Engineer: The target is cytidylate kinase from Bacillota, and the binder is a nanobody. The site combines helical surface with neighbouring loops and a little strand.

Target sequence: MSKKVITIAREYGSGGRLIAQKVAEKLGIVYYDNEVIDLAAKEMGFDVDVIRKVSEEKSSGFMYSLSSSAFTLPLNDQVYTMQSKIIRHLASYDACIIVSGCADYILEDFDNVLKVFIHAPLESRIRRVKEDYKENHSDLKKYVVKKDKTRSNYYNYYTTKKWGRLKNFDLTINSDLGINEAADIISKLYLEGKF

Starting nanobody: ELQLVESGGGLVQAGGSLTVSCAASGFPIIHYNMGWSRQAPGKERELVAYISFMGITKYEDTVKGRFTISRDNAKNTLYLQMNSLKPEDTAMYYCARLPLRPRGEDYWGQGTQVTVSG

Here is the predicted structure of the unmutated complex.
Amino acid sequence: MSKKVITIAREYGSGGRLIAQKVAEKLGIVYYDNEVIDLAAKEMGFDVDVIRKVSEEKSSGFMYSLSSSAFTLPLNDQVYTMQSKIIRHLASYDACIIVSGCADYILEDFDNVLKVFIHAPLESRIRRVKEDYKENHSDLKKYVVKKDKTRSNYYNYYTTKKWGRLKNFDLTINSDLGINEAADIISKLYLEGKF
Amino acid sequence: ELQLVESGGGLVQAGGSLTVSCAASGFPIIHYNMGWSRQAPGKERELVAYISFMGITKYEDTVKGRFTISRDNAKNTLYLQMNSLKPEDTAMYYCARLPLRPRGEDYWGQGTQVTVSG
């Protein structure tokens, strides 16, 4: 059974999800992001509010766990384990695009996975957050940098790799080259590339 | 071209069983949330059975324990097995592709009539 999967990791504000949407349209396949993964977790009986609080690092009181397979795991490990299970399930059946920060590592033992990282200069990412995402924070630069720091810390801890390193991916693209152009490159490699 | 084609409806006696099918084309059903809705005359359409892309099933309270939703990925077909049918189950039954996201679109088939007599 031939299954081709694309994983997309990205810097905050780089337009990685927009690129994923366009690739999905061009290829006629589904894309999944953390919103969909979190909804699946809720349906599977994970406590989404606990998962959110752990990822936001807002409460030291989240050390309790009651579920069967995650009974003895810390809450952060439970979040990673849940995401890993869902991502591996999604990749095991048919072609799809997975927009999630650790998917490249989670699927490293899978064949036919194209691993992509989307980046952009900080100024471009700040502009996208302000103008396209319409987020209004008192210090957008500090906000964007903090978002990437959180992603980097999570990735580095669970993968034992360094977030954003070129060697972690088959393809890295600066989205300032254009959202459509990045989507075209990814789509061409998906159809015609060896990976 | 997305298509959902229901079949297998008909007339059945109260207490009987019936299976309705939905052949899907243009997309693989295993990657989407799928469901069965029904609409009786003079009533609003209601979702009675649901299966998520992860395979999690949910049922409306009045059919729980009697109806079973399932899917066959190889045939790209969704099923609803209906047991212990009651006259109140009489309705047009629609296959649905439900959105992965809250703001996504539903897609519906043409429906298949199920009539429970007695």
């Amino acid at each position: 059974m031939s299954k081709k999967v694309i994983t997309i990791a990205r810097e905050y504000g780089s337009g990685g999800r927009l690129i994923a949407q366009k690739v999905a349209e061009k290829l006629g396949i589904v894309y999944y992001d953390n919103e969909v993964i979190d909804l699946a977790a809720k349906e599977m009986g994970f406590d989404v509010d606990v998962i959110r609080k752990v990822s936001e690092e807002k409460s030291s009181g989240f050390m309790y766990s009651l579920s069967s397979s995650a009974f003895t795991l810390p809450l952060n490990d439970q979040v990673y384990t849940m995401q890993s299970k869902i991502i591996r399930h999604l990749a095991s059946y048919d072609a799809c695009i997975i927009v999630s920060g650790c998917a490249d590592y989670i699927l490293e033992d899978f064949d036919n996975v194209l691993k992509v990282f989307i980046h952009a200069p900080l100024e471009s990412r700040i502009r996208r957050v302000k103008e396209d995402y319409k987020e209004n924070h008192s210090d957008l630069k500090k906000y964007v940098v903090k978002k990437d720091k959180t992603r980097s810390n999570y990735y580095n801890y669970y993968t034992t790799k360094k977030w954003g390193r070129l060697k972690n991916f088959d393809l890295t693209i600066n989205s300032d080259l254009g959202i459509n152009e990045a989507a075209d490159i990814i789509s061409k490699l998906y159809l015609e590339g060896k990976f | 071209e997305l298509q959902l084609v229901e079949s297998g409806g008909g007339l059945v006696q109260a207490g009987g069983s019936l299976t309705v099918s939905c052949a899907a084309s243009g997309f693989p059903i295993i990657h989407y949330n799928m469901g069965w809705s029904r609409q009786a005359p003079g009533k609003e359409r209601e979702l009675v059975a649901y299966i998520s892309f992860m395979g999690i099933t949910k049922y409306e309270d009045t059919v729980k324990g009697r109806f079973t939703i399932s899917r066959d990925n190889a045939k790209n077909t969704l099923y609803l097995q209906m047991n212990s049918l009651k006259p109140e189950d009489t309705a047009m039954y629609y296959c649905a592709r439900l959105p992965l996201r809250p703001r996504g679109e539903d897609y519906w088939g043409q429906g298949t009539q199920v009539t429970v007599s007695g």

Analyst: All structures and outcomes here are computed, not measured, with each effect drawn from a comparison of predicted interfaces. Numbering runs sequentially along each chain and follows no antibody scheme. Each variant is compared with the baseline, the best design so far.

Engineer: Take proline in place of Leu100 in the binder's CDR3. The leucine only grazes target Val30, Tyr32, Val36 and Leu39. Is this variant predicted to bind more strongly?

Analyst: No, it is predicted to bind more weakly, and it has no reliable pose. Proline may restrict the loop's shape.

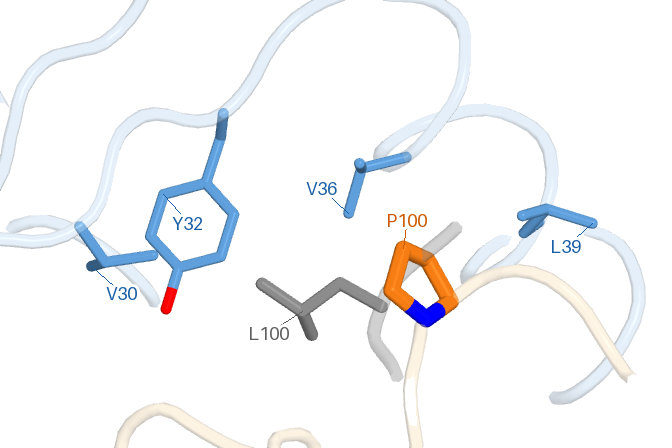
Proline (orange) in place of Leu100 (gray), overlaid on the baseline pose near target Val30, Tyr32, Val36 and Leu39 (blue). The close-ups each come from a single predicted structure, whose polar contacts are dashed; the text goes by what most predictions agree on, which may be fewer bonds.

Engineer: Does phenylalanine in place of that same Leu100 make the association less stable?

Analyst: Yes, the modelled association is less stable. No dependable pose emerges, so it is only a guess that the ring is too bulky.

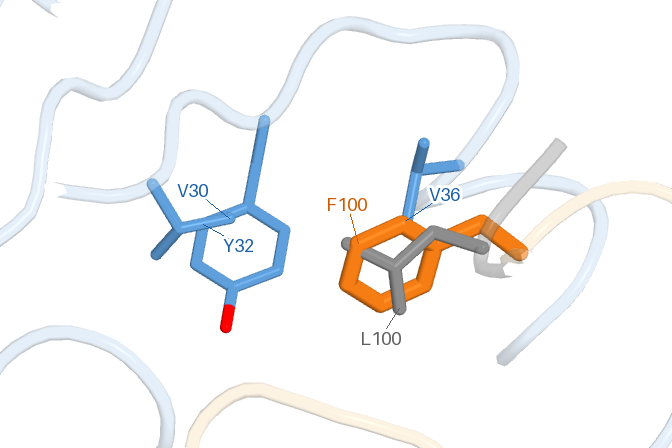
Phenylalanine in place of Leu100, overlaid on the baseline pose near target Val30, Tyr32 and Val36.

Engineer: In CDR2, Phe53 rests against target Tyr32, Val36, Ala40 and Leu90. Is proline in its place an upgrade?

Analyst: No, a predicted downgrade, with the binder's placement uncertain. Proline probably cannot cover the hydrophobic patch that the aromatic ring spans.

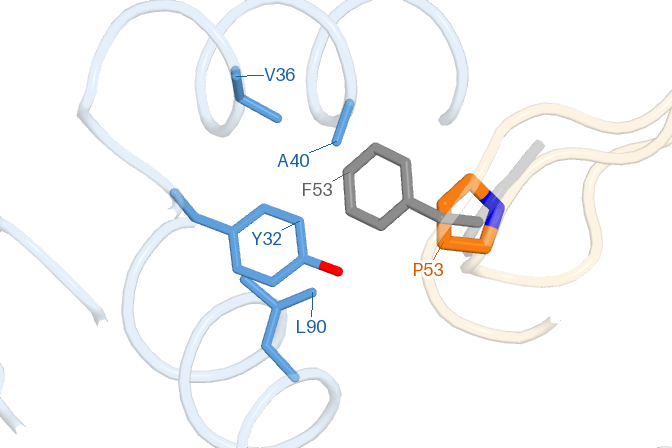
Proline in place of Phe53, overlaid on the baseline pose near target Tyr32, Val36, Ala40 and Leu90.

Engineer: Ile56, also in CDR2, lies against target Met44. Would lysine in its place help or hurt?

Analyst: It is predicted to help, and this variant becomes the baseline. The lysine only brushes target Glu43 and Asp47. Elsewhere, binder Pro28 meets target Asp94, binder Ile30 meets target His89, and binder His31 trades a hydrogen bond to target Tyr32 for one to the backbone of target Leu90. The lysine's own faint contacts do not explain the gain.

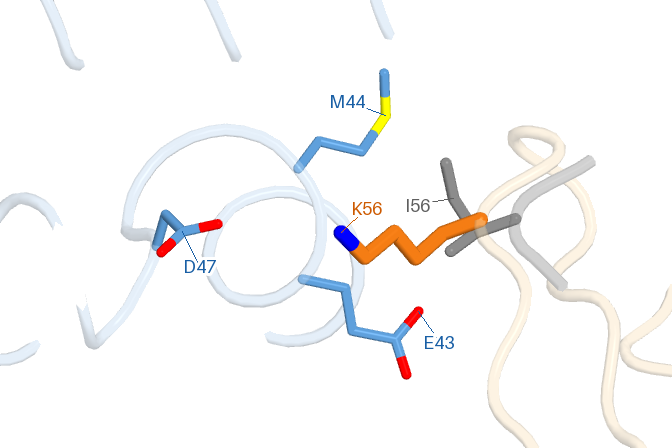
Lysine in place of Ile56, with target Glu43, Met44 and Asp47.

Engineer: Met54 in CDR2 sits among target Met44, Ile86 and His89. Does valine in its place make a weaker binder?

Analyst: Yes, a far weaker one in the prediction, with no trustworthy pose. A short, branched side chain probably lacks methionine's reach.

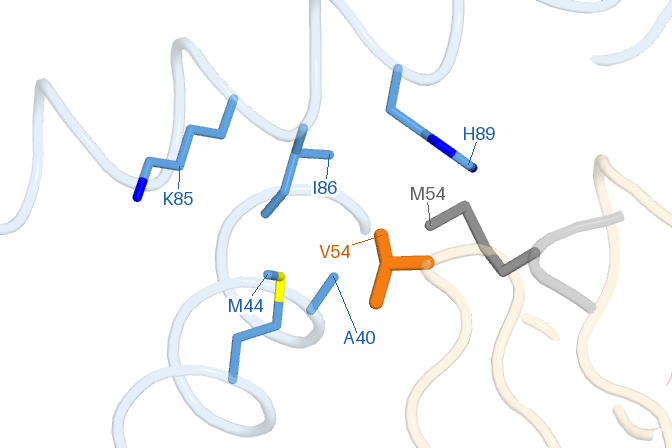
Valine in place of Met54, with target Ala40, Met44, Lys85, Ile86 and His89.

Engineer: His31 in CDR1 touches target Val30, Tyr32, Asp94 and Cys96. It hydrogen-bonds to the backbone of target Leu90, and through its own backbone to target Tyr32. True or false: glutamine in its place changes binding very little.

Analyst: False; predicted binding improves, and the swap joins Lys56 in the baseline. Glutamine keeps the contacts with target Val30 and Asp94 and the backbone bond to Tyr32, but bonds to the backbone of Ala95 instead of Leu90. Binder Ile30 loses target His89, and binder Phe53 loses target Ile86. The flexible amide may suit this loop's backbone better than a ring does.

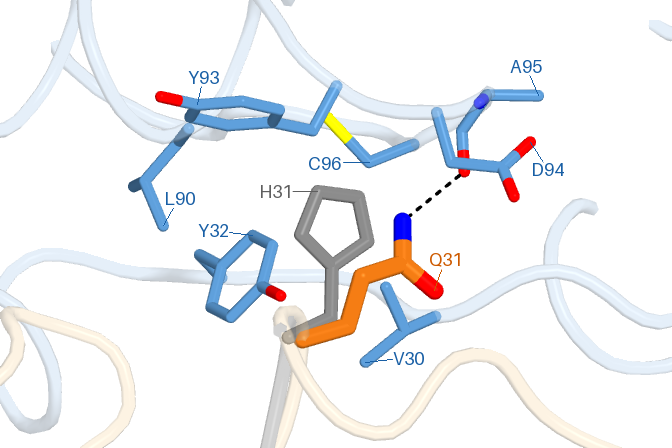
Glutamine in place of His31, with target Val30, Tyr32, Leu90, Asp94, Ala95 and Cys96.

Engineer: Binder Lys56 now just skims target Glu43. With valine in its place, is the variant predicted to bind more strongly?

Analyst: Yes, stronger binding is predicted, so the baseline now carries Val56 and Gln31. Valine settles against target Glu43 and Met44, which suggests that a compact nonpolar group fits this part of the helix.

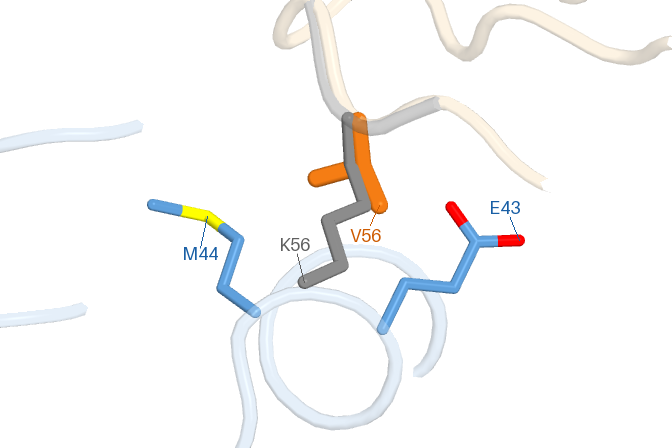
Valine in place of Lys56, with target Glu43 and Met44.

Engineer: Does leucine in place of binder Met54, which contacts target Met44, Ile86 and His89, make the association less stable?

Analyst: Yes, computed stability falls. Leucine keeps all three partners and adds target Ala40, while binder Phe53 gains target Tyr32 but loses its backbone hydrogen bond to target His89. The branched side chain may nudge its neighbour out of position.

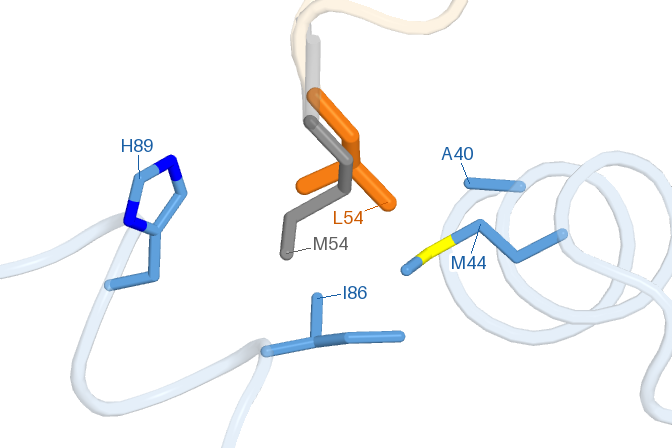
Leucine in place of Met54, with target Ala40, Met44, Ile86 and His89.

Engineer: In this baseline, binder Leu100 leans on target Tyr32 and Val36. Is valine in its place an upgrade?

Analyst: No, a large predicted downgrade. Valine retains only target Val36, probably because it is too short to reach the tyrosine.

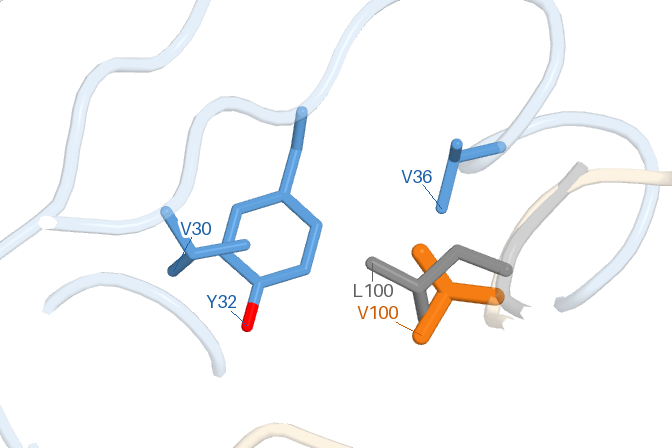
Valine in place of Leu100, with target Val30, Tyr32 and Val36.

Engineer: Would arginine in place of binder Val56, which lies against target Glu43 and Met44, help or hurt?

Analyst: It is expected to hurt. Arginine touches target Glu43 and hydrogen-bonds to its backbone, but gives up Met44. Binder Phe53 gains target Tyr32, and binder Met54 gains target Ala40. These additions apparently do not make up for valine's compact fit.

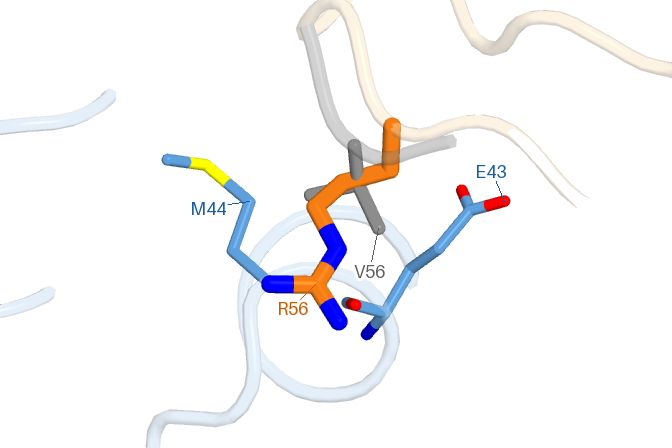
Arginine in place of Val56, with target Glu43 and Met44.

Engineer: The binder's own Tyr32, in CDR1, rests on target Val30. True or false: aspartate in its place changes binding very little.

Analyst: False; predicted binding deteriorates sharply. Aspartate finds no lasting partner. Binder Pro28 loses target Asp94, and binder Phe53 loses its backbone bond to target His89, though it gains target Tyr32 and binder Ser52 bonds to target Glu43. A small, charged group is probably poor cover for a nonpolar valine.

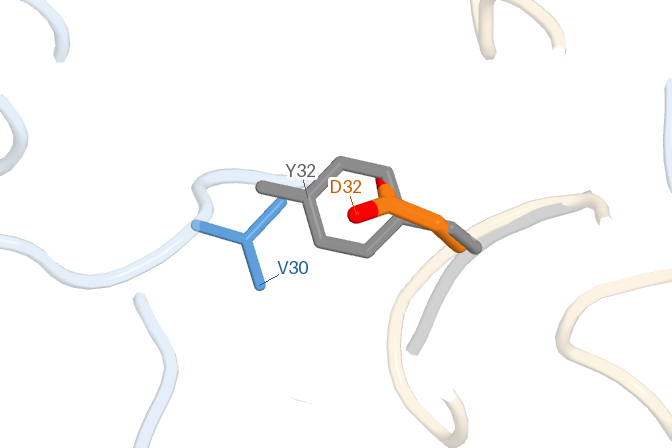
Aspartate in place of binder Tyr32, with target Val30.

Engineer: Ser52 in CDR2 makes only glancing contact with target Glu43. Can you tell me whether valine in its place weakens the binder?

Analyst: It does, according to the prediction. Valine presses against target Glu43, and binder Lys58 gains a salt bridge to that glutamate. The added contacts do not explain the decline, though a nonpolar group crowding a carboxylate may be costly.

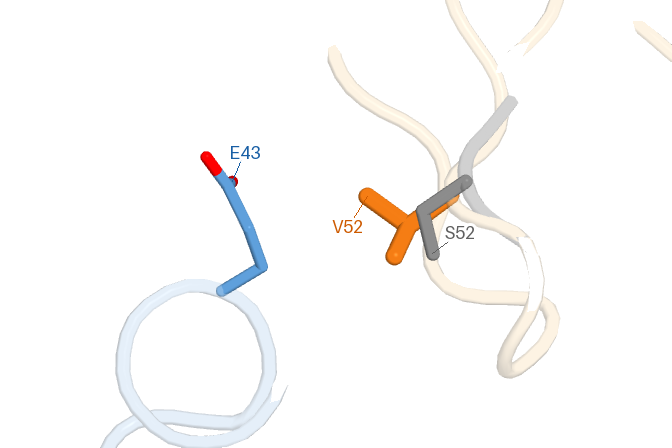
Valine in place of Ser52, with target Glu43.

Engineer: Consider serine in place of binder Met54, the residue lying against target Met44, Ile86 and His89. Is stronger binding predicted?

Analyst: No, predicted binding is much weaker, and the pose is unresolved. Small, polar serine presumably leaves that largely hydrophobic patch unfilled.

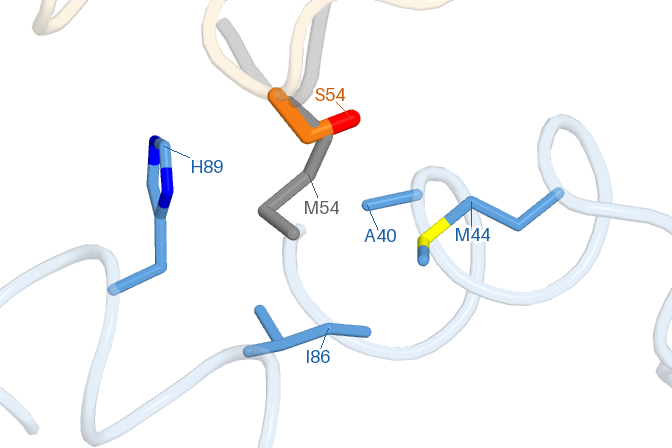
Serine in place of Met54, overlaid on the baseline pose near target Ala40, Met44, Ile86 and His89.

Engineer: Arg101 in CDR3 forms a salt bridge with target Asp33, touches target Tyr31 and Val36, and hydrogen-bonds to that tyrosine's backbone. Does threonine in its place make the association less stable?

Analyst: Yes, the modelled complex is less stable. Threonine touches only target Glu35, with which binder Arg103 gains a salt bridge. That seems too little to replace the interactions of Arg101.

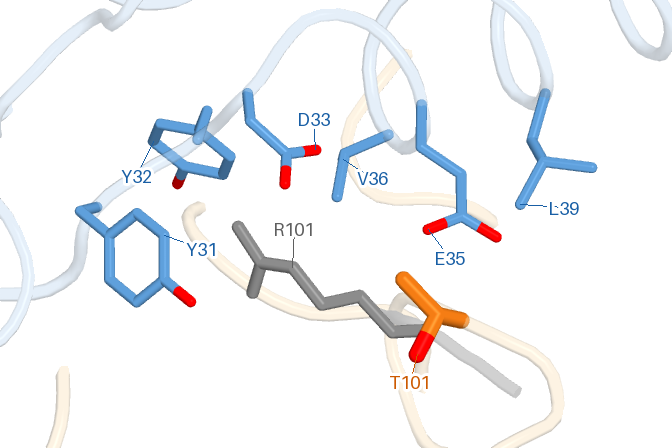
Threonine in place of Arg101, with target Tyr31, Asp33, Glu35 and Val36.

Engineer: Is isoleucine in place of binder Leu100, against target Tyr32 and Val36, an upgrade?

Analyst: No, a computed downgrade. Both contacts survive, and binder Pro102 adds one with target Glu35, so the contacts leave the result unexplained. Branching close to the backbone may suit this position poorly.

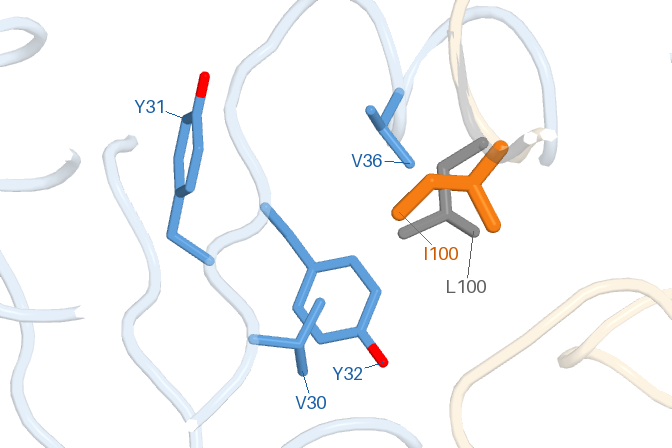
Isoleucine in place of Leu100, with target Val30, Tyr31, Tyr32 and Val36.

Engineer: Would asparagine in place of binder Arg101, with its links to target Tyr31, Asp33 and Val36, help or hurt?

Analyst: Hurt, by the prediction. Asparagine scarcely reaches target Val36, and the pose shifts, bringing binder Tyr50 against target Val50 and binder Lys58 into a salt bridge with target Asp47. Arginine's length and charge probably help hold the binder's orientation.

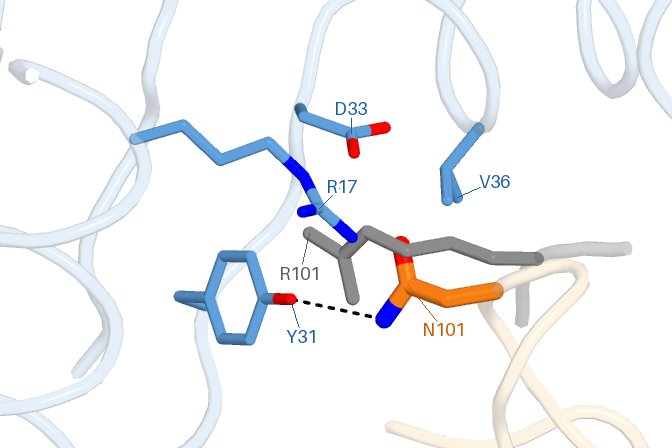
Asparagine in place of Arg101, with the baseline binder overlaid on the new pose near target Arg17, Tyr31, Asp33 and Val36.

Engineer: Does phenylalanine in place of that same Arg101 make a weaker binder?

Analyst: Yes, it is predicted to be far weaker, with no credible placement on the target. The ring can supply neither the salt bridge nor the side-chain hydrogen bond, and its rigid bulk may add to the cost.

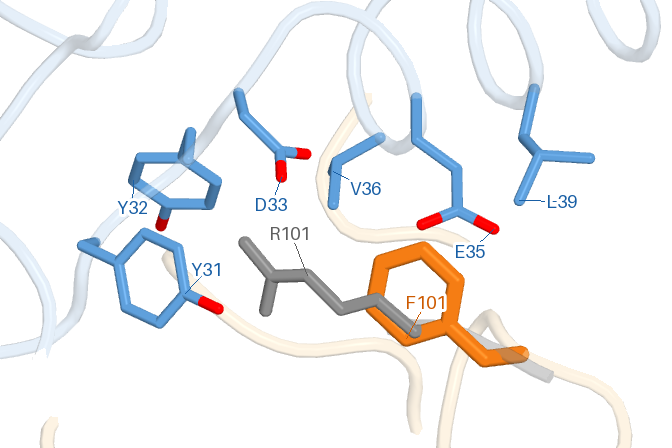
Phenylalanine in place of Arg101, overlaid on the baseline pose near target Tyr31, Asp33, Glu35 and Val36.

Engineer: True or false: aspartate in place of binder Ser52, which just grazes target Glu43, changes binding very little.

Analyst: False; modelled binding deteriorates greatly, and no pose is convincing. Repulsion between the two carboxylates is a likely cause.

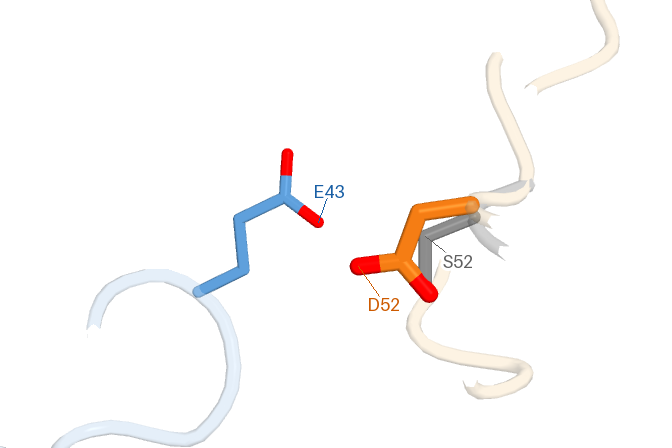
Aspartate in place of Ser52, overlaid on the baseline pose near target Glu43.

Engineer: Which design is best overall?

Analyst: The one with glutamine in place of His31 and valine in place of Ile56. It ranks far above the start in the predictions, and its interface is modelled with confidence.

Final nanobody: ELQLVESGGGLVQAGGSLTVSCAASGFPIIQYNMGWSRQAPGKERELVAYISFMGVTKYEDTVKGRFTISRDNAKNTLYLQMNSLKPEDTAMYYCARLPLRPRGEDYWGQGTQVTVSG

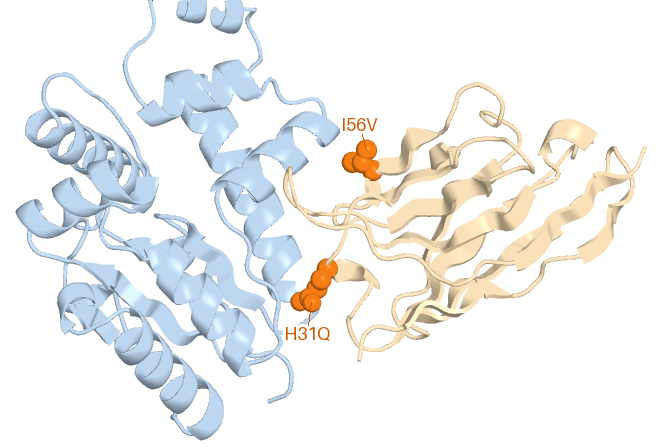
The whole final complex, with the target pale blue, the binder pale orange, and binder Gln31 and Val56 as orange spheres.

Engineer: What does this target want from a binder?

Analyst: The predictions favor a closely fitted hydrophobic centre. That means an aromatic Phe53 over target Val36, Ala40 and Leu90, a long, unbranched Met54 among target Met44, Ile86 and His89, and a compact Val56 against target Glu43 and Met44. Binder Leu100 covers target Tyr32 and Val36, while binder Tyr32 covers target Val30.

Around that centre they favor specific polar partners: Gln31 bonding to the backbone of target Ala95, Arg101 reaching target Asp33 and the backbone of target Tyr31, and a small, neutral Ser52 beside target Glu43, which binder Tyr50 hydrogen-bonds.

They disfavor aspartate at binder positions 32 and 52, proline at 53 and 100, shorter side chains at 54 and 100, and loss of the arginine at 101. Even leucine at 54 and isoleucine at 100 rank lower despite making extra contacts, so side-chain shape appears to matter more than how much of the target is touched.